# Nanobody mutations against ferrous iron transport protein A

The target was ferrous iron transport protein A from Burkholderiales.

Target sequence: MRPEVSVPVTLDDALLRQPLQVDGIDVTGAPPEWATWLSDIGFVPGERVMLLHRAAMGGDPLVARIGLSTFALRRAEAACIQVSVPAGA

Starting nanobody, numbered sequentially: EVQLQASGGGLVQAGGSLRLSCAASGSFVDIFEMAWYRQSPGKERELVAKSDDVGIYYADSVKGRFTISNDAAKNTVDLQMNSLKPEDTAVYYCNANFIVEGPGYFAVGDVWGQGTQVTVSS

Predicted complex (target, then binder):
């Protein structure tokens, strides 16, 4: 087991096209309502997620696939989404 | 509204070359994926070539003969088709995946160009 590898990295720091899994949502320092909103559109623990695109200047937006859906996110929103490499990879 | 304009098709002899071009216009933040598909009569539409942030994909049937290239400044994607064969005869379609900005949000969309006929005579 490699628990250090499971330390959450946020979606905004992910490599493009890297298969990941959502660990949870942390809205510390962000509007608290984002926790409900991000969960409602599919960012829930255990769901598969992948970063598809980053804006050229390193800012907004990012594009992520979550399950079968694709969403554009602000960096600040993606920073709330904790991710890890899926177990058994 | 985002639109794609495809051009460059035509009739060419086997062994010849054509260059297809697809230009995106309208209001969008970024295009993050552009692709060329083709469809022959009686067959399913198939992906020919795709370009995204991490790389380029080609169908096995066109590898080594076709080259996709893009120009982010002009929002165009081109398909250079060399060593054309009669089986490359098809209607070619471009497709783009893009981001738009609305009041307080970003959204993802996709759009198809009108097809352009490529006919390769023997």
């Amino acid at each position: 087991m490699r628990p250090e590898v499971s330390v959450p990295v946020t979606l905004d720091d992910a490599l493009l096209r890297q298969p990941l899994q959502v660990d949870g949502i942390d809205v510390t320092g962000a509007p608290p309502e984002w926790a409900t909103w991000l969960s409602d559109i599919g960012f829930v623990p255990g769901e598969r997620v992948m970063l598809l695109h980053r804006a050229a200047m390193g800012g907004d937006p990012l594009v992520a696939r979550i399950g079968l859906s694709t969403f554009a996110l602000r960096r600040a929103e993606a920073a709330c989404i904790q991710v890890s490499v899926p177990a058994g990879a | 509204e985002v639109q794609l304009q495809a051009s460059g098709g035509g009739l060419v002899q086997a062994g010849g070359s054509l260059r297809l071009s697809c230009a995106a216009s309208g209001s969008f933040v970024d295009i993050f994926e552009m692709a060329w598909y083709r469809q022959s009569p009686g067959k399913e539409r198939e992906l020919v070539a795709k370009s995204d942030d991490v790389g380029i994909y080609y169908a096995d049937s066109v590898k080594g003969r076709f080259t996709i290239s893009n120009d982010a400044a002009k929002n165009t994607v081109d398909l250079q088709m060399n060593s054309l064969k009669p089986e490359d005869t098809a209607v070619y379609y471009c497709n783009a995946n893009f981001i738009v900005e609305g009041p307080g949000y970003f959204a993802v969309g996709d759009v198809w160009g009108q097809g352009t006929q490529v006919t390769v005579s023997s």

All structures and effects on binding came from computational prediction, and none was measured.

## Phe32→Tyr

Owing to Phe32→Tyr in CDR1, the modelled complex strengthened. Both rings lay against target His53 and Val63, while binder Asp30 and Val108 lost packing with target His53 and Phe71, respectively. These contacts did not explain the gain. The variant became the working design.

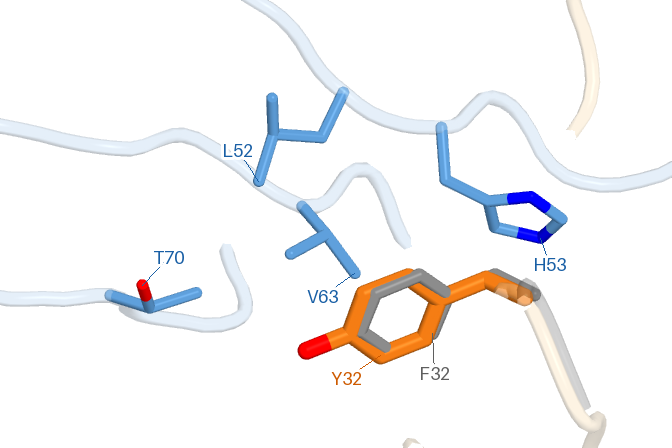
Phe32→Tyr near target His53 and Val63, with the old side chain gray, the new one orange and target residues blue. These views use one predicted model apiece and draw its polar contacts as dashes; some don't hold up in repeat predictions, and the text doesn't count them.

## Tyr105→Arg

Adding Tyr105→Arg to CDR3 made little difference to predicted binding. Tyrosine had only grazed target Arg74, whereas arginine lay against target Trp37 and formed a salt bridge with helical Glu77. Despite this complementary chemistry, the mutation was not kept.

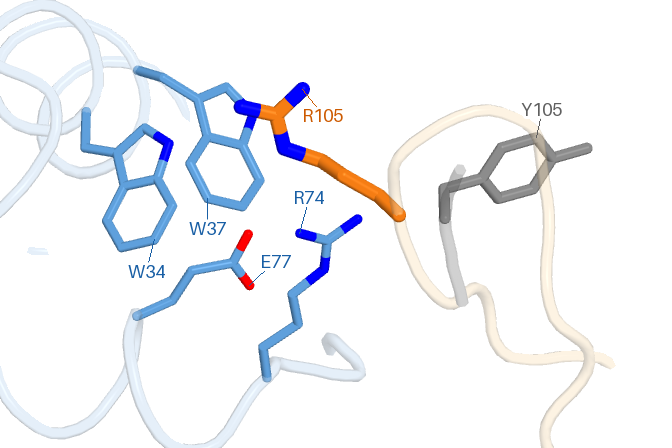
Tyr105→Arg near target Trp37, Arg74 and Glu77.

## Phe106→Pro

Checked in silico, Phe106→Pro in CDR3 looked neutral and was set aside. Phenylalanine had touched target Asp60 and Pro61, and proline met Pro61, Ala72 and Arg74. Binder Asp30 also gained contacts with target His53, Ala55 and Ala56. An aromatic ring thus appeared dispensable at 106.

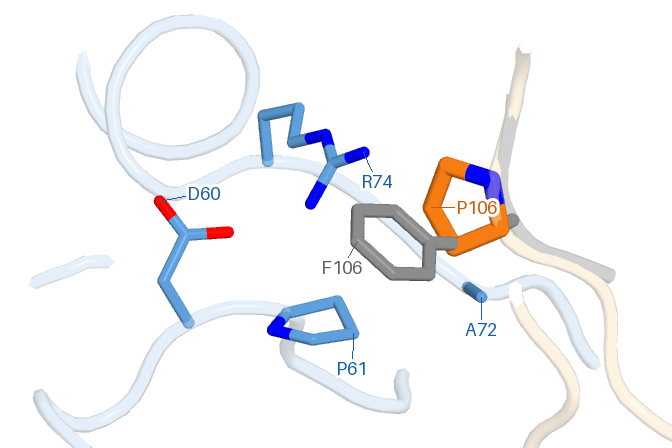
Phe106→Pro near target Asp60, Pro61, Ala72 and Arg74.

## Tyr32→Met and Lys50→Glu

Applied to the working design, Tyr32→Met and Lys50→Glu strongly disfavored predicted binding and were dropped. The pair removed the ring beside target His53 and Val63 and reversed a CDR2 charge near target Arg17. Glutamate might have relieved repulsion there, but no reliable binding geometry emerged, and neither mutation could be singled out.

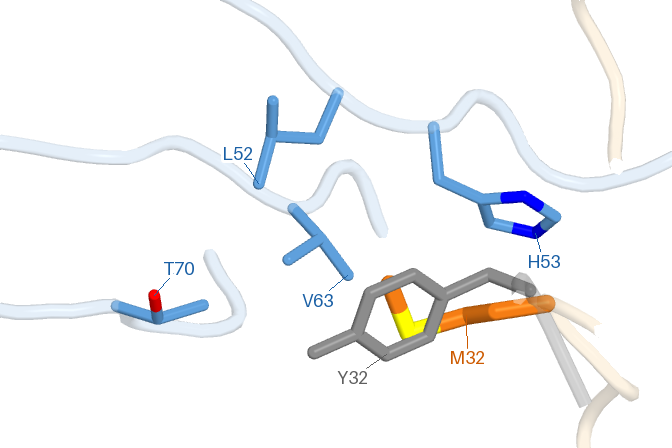
Tyr32→Met near target His53 and Val63.

## Asp53→Asn and Ile99→Val

With Asp53→Asn and Ile99→Val in the sequence, predicted affinity was essentially unchanged. In CDR2, asparagine retained the contact with target Leu16 and the hydrogen bond to His53, trading His53 packing for a bond to the Leu52 backbone. In CDR3, the shorter valine touched target Pro61 but no longer Val63. Gains and losses may have cancelled, and neither mutation was kept.

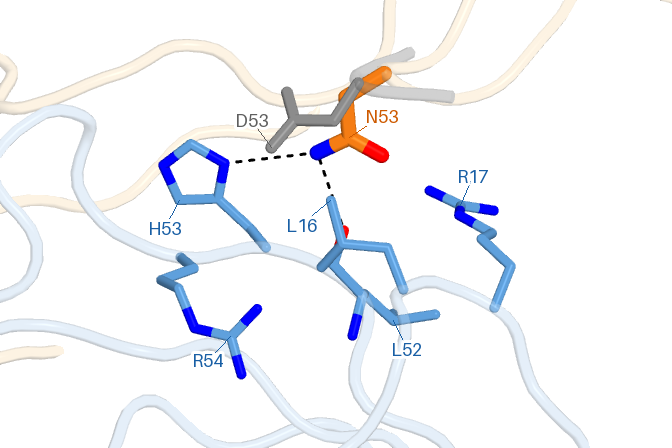
Asp53→Asn near target Leu16, Leu52 and His53.

## Asp30→Glu and Tyr105→Arg

Asp30→Glu with Tyr105→Arg gave a tighter predicted binder than the working design. In CDR1, the longer glutamate preserved the hydrogen bond to target His53 and reached Ala55 and the Ala56 backbone. Arginine again engaged target Trp37 and Glu77. Since arginine alone had been neutral, the gain probably came from glutamate or the combination. Both were carried forward.

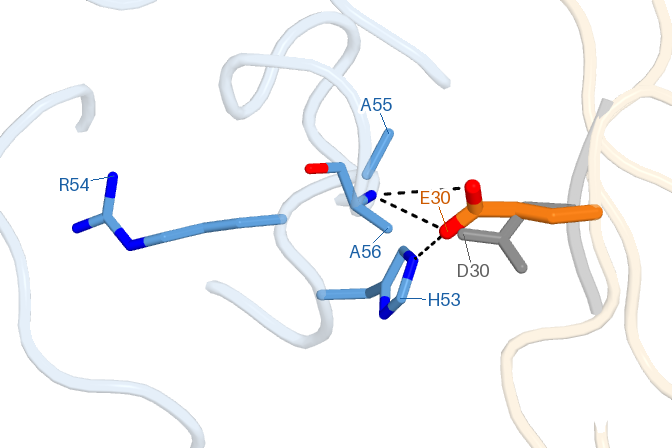
Asp30→Glu near target His53, Ala55 and Ala56.

## Val100→Ile

After Val100→Ile in CDR3, the modelled complex remained about as stable as before. Neither side chain made lasting target contact, so the added methyl group presumably had nothing to meet. Valine stayed.

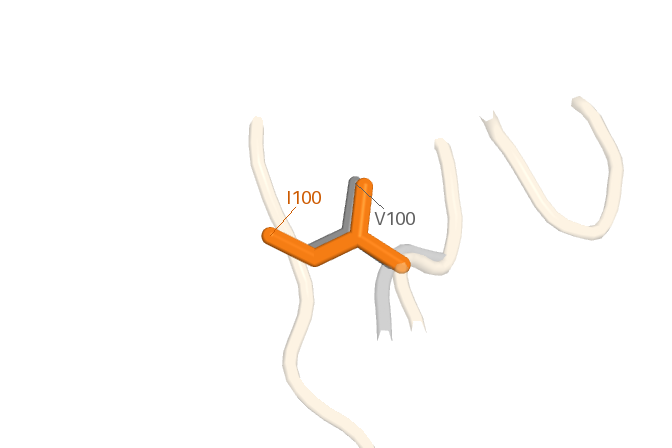
Val100→Ile, with no target residue close enough to be drawn.

## Asp53→Trp and Phe106→Leu

Adding Asp53→Trp and Phe106→Leu made predicted binding much weaker, and both were discarded. Tryptophan touched target His53 but lost the hydrogen bond and the Leu16 contact. Leucine reached beyond target Pro61 to Ala72 and Arg74. Elsewhere, binder Glu101 paired with target Arg74, but Glu33 lost its salt bridge to target Arg17 and Glu30 its bond to Ala56. Bulk at 53 may have disturbed this polar region, although its effect was not isolated.

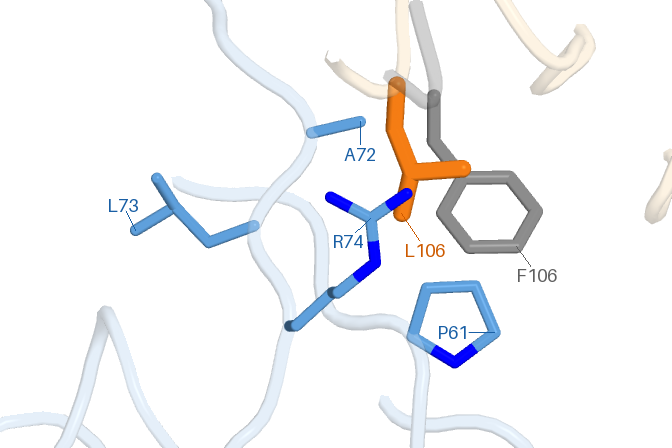
Phe106→Leu near target Pro61, Ala72 and Arg74.

## Tyr32→Gln and Asp52→Glu

Checked in silico, Tyr32→Gln with Asp52→Glu looked like a large downgrade and was rejected. One replaced the ring against target His53 and Val63 with a flexible amide, and the other lengthened a CDR2 acid paired with target Arg17. The nanobody could not be placed reliably. This echoed the earlier loss of Tyr32, again confounded by a second mutation.

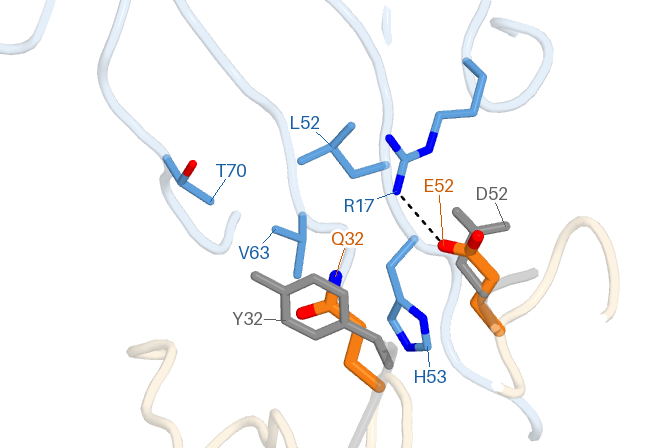
Tyr32→Gln and Asp52→Glu near target Arg17, His53 and Val63.

## Gly104→Phe and Arg105→Leu

Applied together in CDR3, Gly104→Phe and Arg105→Leu strongly disfavored predicted binding. The glycine backbone had hydrogen-bonded to target Arg74, which phenylalanine only brushed. Leucine still met target Trp37 but could not pair with Glu77. Either polar loss, or the loss of glycine's flexibility, could have contributed. The working design stood.

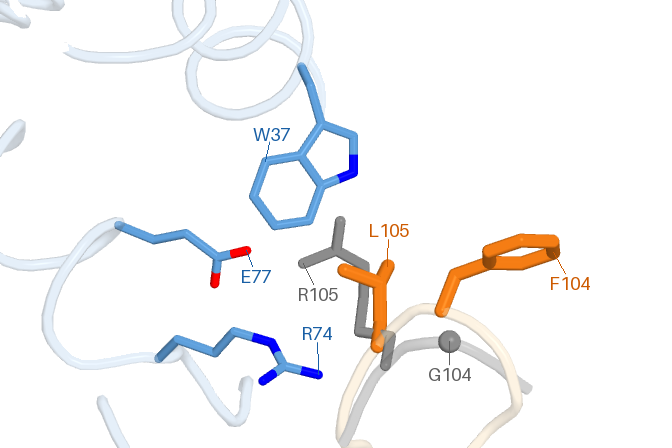
Gly104→Phe and Arg105→Leu near target Trp37, Arg74 and Glu77.

## Arg105→Pro and Val108→Thr

Once Arg105→Pro and Val108→Thr were in CDR3, predicted affinity was far lower. Proline gave up target Trp37 and Glu77 and scarcely reached Arg74. Threonine retained target Val63 and Ala72, exchanging Thr70 packing for a bond to its backbone. Loop restriction or added polarity on this largely nonpolar strand surface may have been costly. Neither mutation was retained.

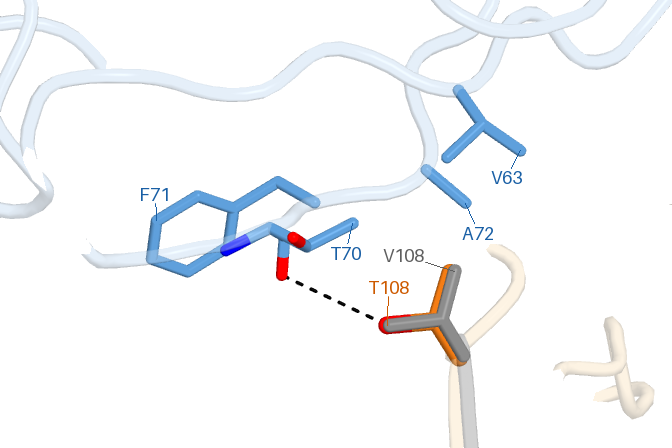
Val108→Thr near target Val63, Thr70 and Ala72.

## Asp53→Ser and Arg105→Tyr

Asp53→Ser with Arg105→Tyr gave a binder predicted to be about as tight as the working design, which was retained. Serine lost packing with target Leu16 and His53 but hydrogen-bonded to His53 and the Leu52 backbone. Tyrosine abandoned target Trp37 and Glu77, while binder Phe106 regained target Asp60. Arginine again seemed dispensable, unless serine compensated.

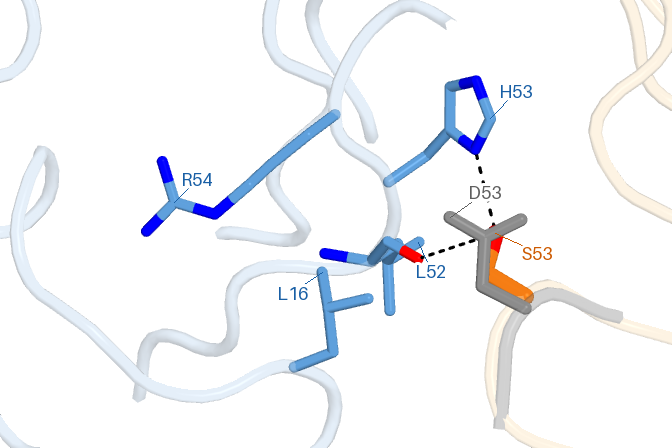
Asp53→Ser near target Leu16, Leu52 and His53.

## Phe106→Pro and Gly109→Ser

Owing to Phe106→Pro and Gly109→Ser, the modelled complex strengthened, and both joined the working design. Proline extended the contact with target Pro61 to Ala72 and Arg74, while CDR3 position 109 made no lasting contact before or after. Proline had been neutral earlier, so it may have needed Ser109 or the intervening mutations, perhaps to settle the loop.

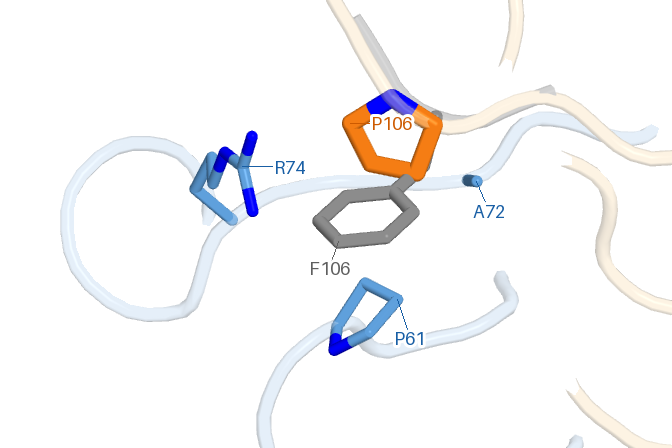
Phe106→Pro near target Pro61, Ala72 and Arg74.

## Arg105→Tyr

Introducing Arg105→Tyr alone made predicted binding much weaker, so arginine stayed. It had engaged target Trp37, Glu77 and now also the Ala72 backbone, whereas tyrosine made no persistent contact. This exchange had mattered little beside Phe106, suggesting that the loop containing Pro106 and Ser109 relied more on arginine.

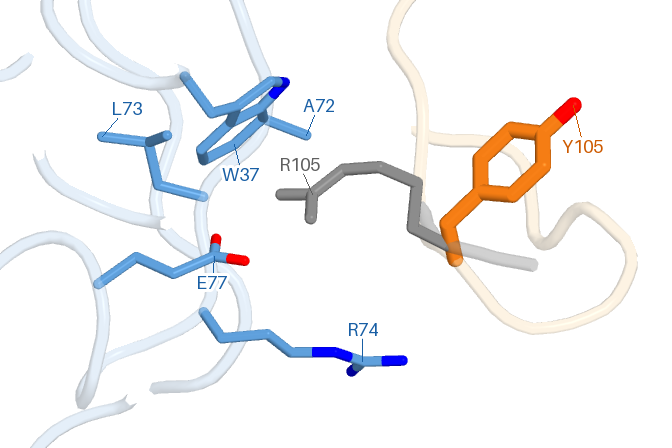
Arg105→Tyr near target Trp37, Ala72 and Glu77.

## Val54→Asp and Val108→Met

Checked in silico, Val54→Asp with Val108→Met looked like a major downgrade and was discarded. In CDR2, aspartate formed a salt bridge with target Arg17 but lost Leu16, and the longer methionine lost target Thr70. The nanobody shifted, and its Glu33 and Asp52 both lost their Arg17 salt bridges. An extra acid may have competed for that arginine, or methionine may have displaced the binder.

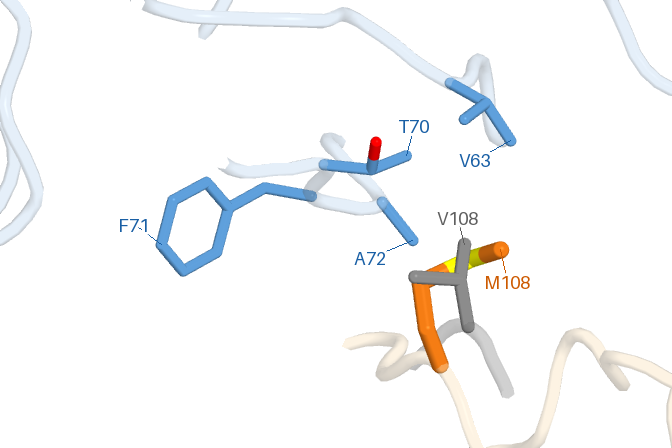
Val108→Met near target Val63, Thr70, Phe71 and Ala72.

## Met34→Arg and Asp52→Tyr

Applied to the working design, Met34→Arg and Asp52→Tyr favored predicted binding, and both were kept. Position 34 in CDR1 had no lasting target contact either way. Tyrosine lay against target Arg17 without aspartate's salt bridge, and binder Lys50 no longer sat near that like charge. Ring–arginine contact or reduced repulsion might have helped, but the mutations were not separated.

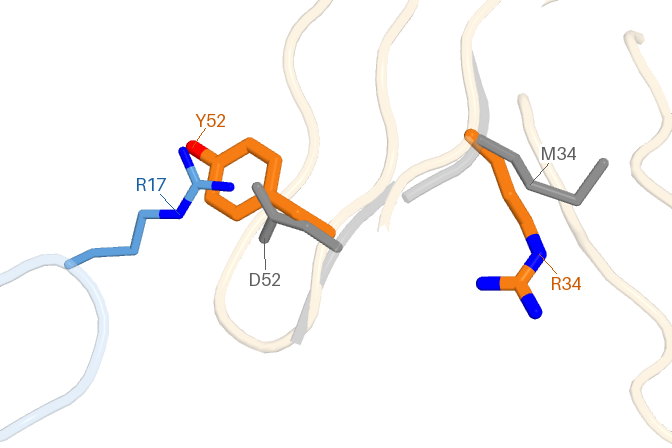
Met34→Arg and Asp52→Tyr, shown with target Arg17.

## What the predictions favored

The best design carried Glu30, Tyr32, Arg34, Tyr52, Arg105, Pro106 and Ser109. It had a confidently modelled interface and was predicted to bind far better than the starting nanobody.

Final sequence: EVQLQASGGGLVQAGGSLRLSCAASGSFVEIYERAWYRQSPGKERELVAKSYDVGIYYADSVKGRFTISNDAAKNTVDLQMNSLKPEDTAVYYCNANFIVEGPGRPAVSDVWGQGTQVTVSS

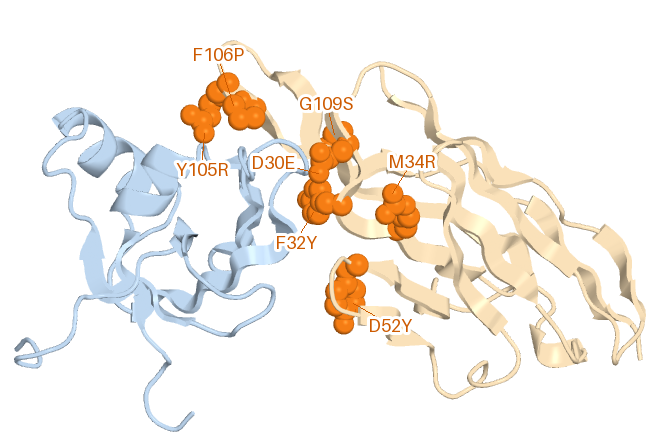
The final complex, with the target pale blue, the binder pale orange and side chains that differ from the start as orange spheres.

Around target His53, the predictions favored binder Tyr32, Glu30 reaching toward target Ala56, and a small hydrogen-bonding residue at binder position 53. Target Arg17 was well served by a salt bridge from Glu33, flanked by Tyr52 and nonpolar Val54.

In CDR3, they favored compact nonpolar residues (Ile99, Pro106 and Val108) over target Pro61, Val63 and Ala72, with the Gly104 backbone bonded to target Arg74. Binder Arg105, engaging target Trp37 and Glu77, became important once Pro106 and Ser109 were present, and tyrosine was then a poor substitute.

Other changes to avoid, each tested only in a pair, were nonaromatic residues at binder position 32, bulk at 53 or 104, an acid at 54, leucine or proline at 105, and threonine or methionine at 108.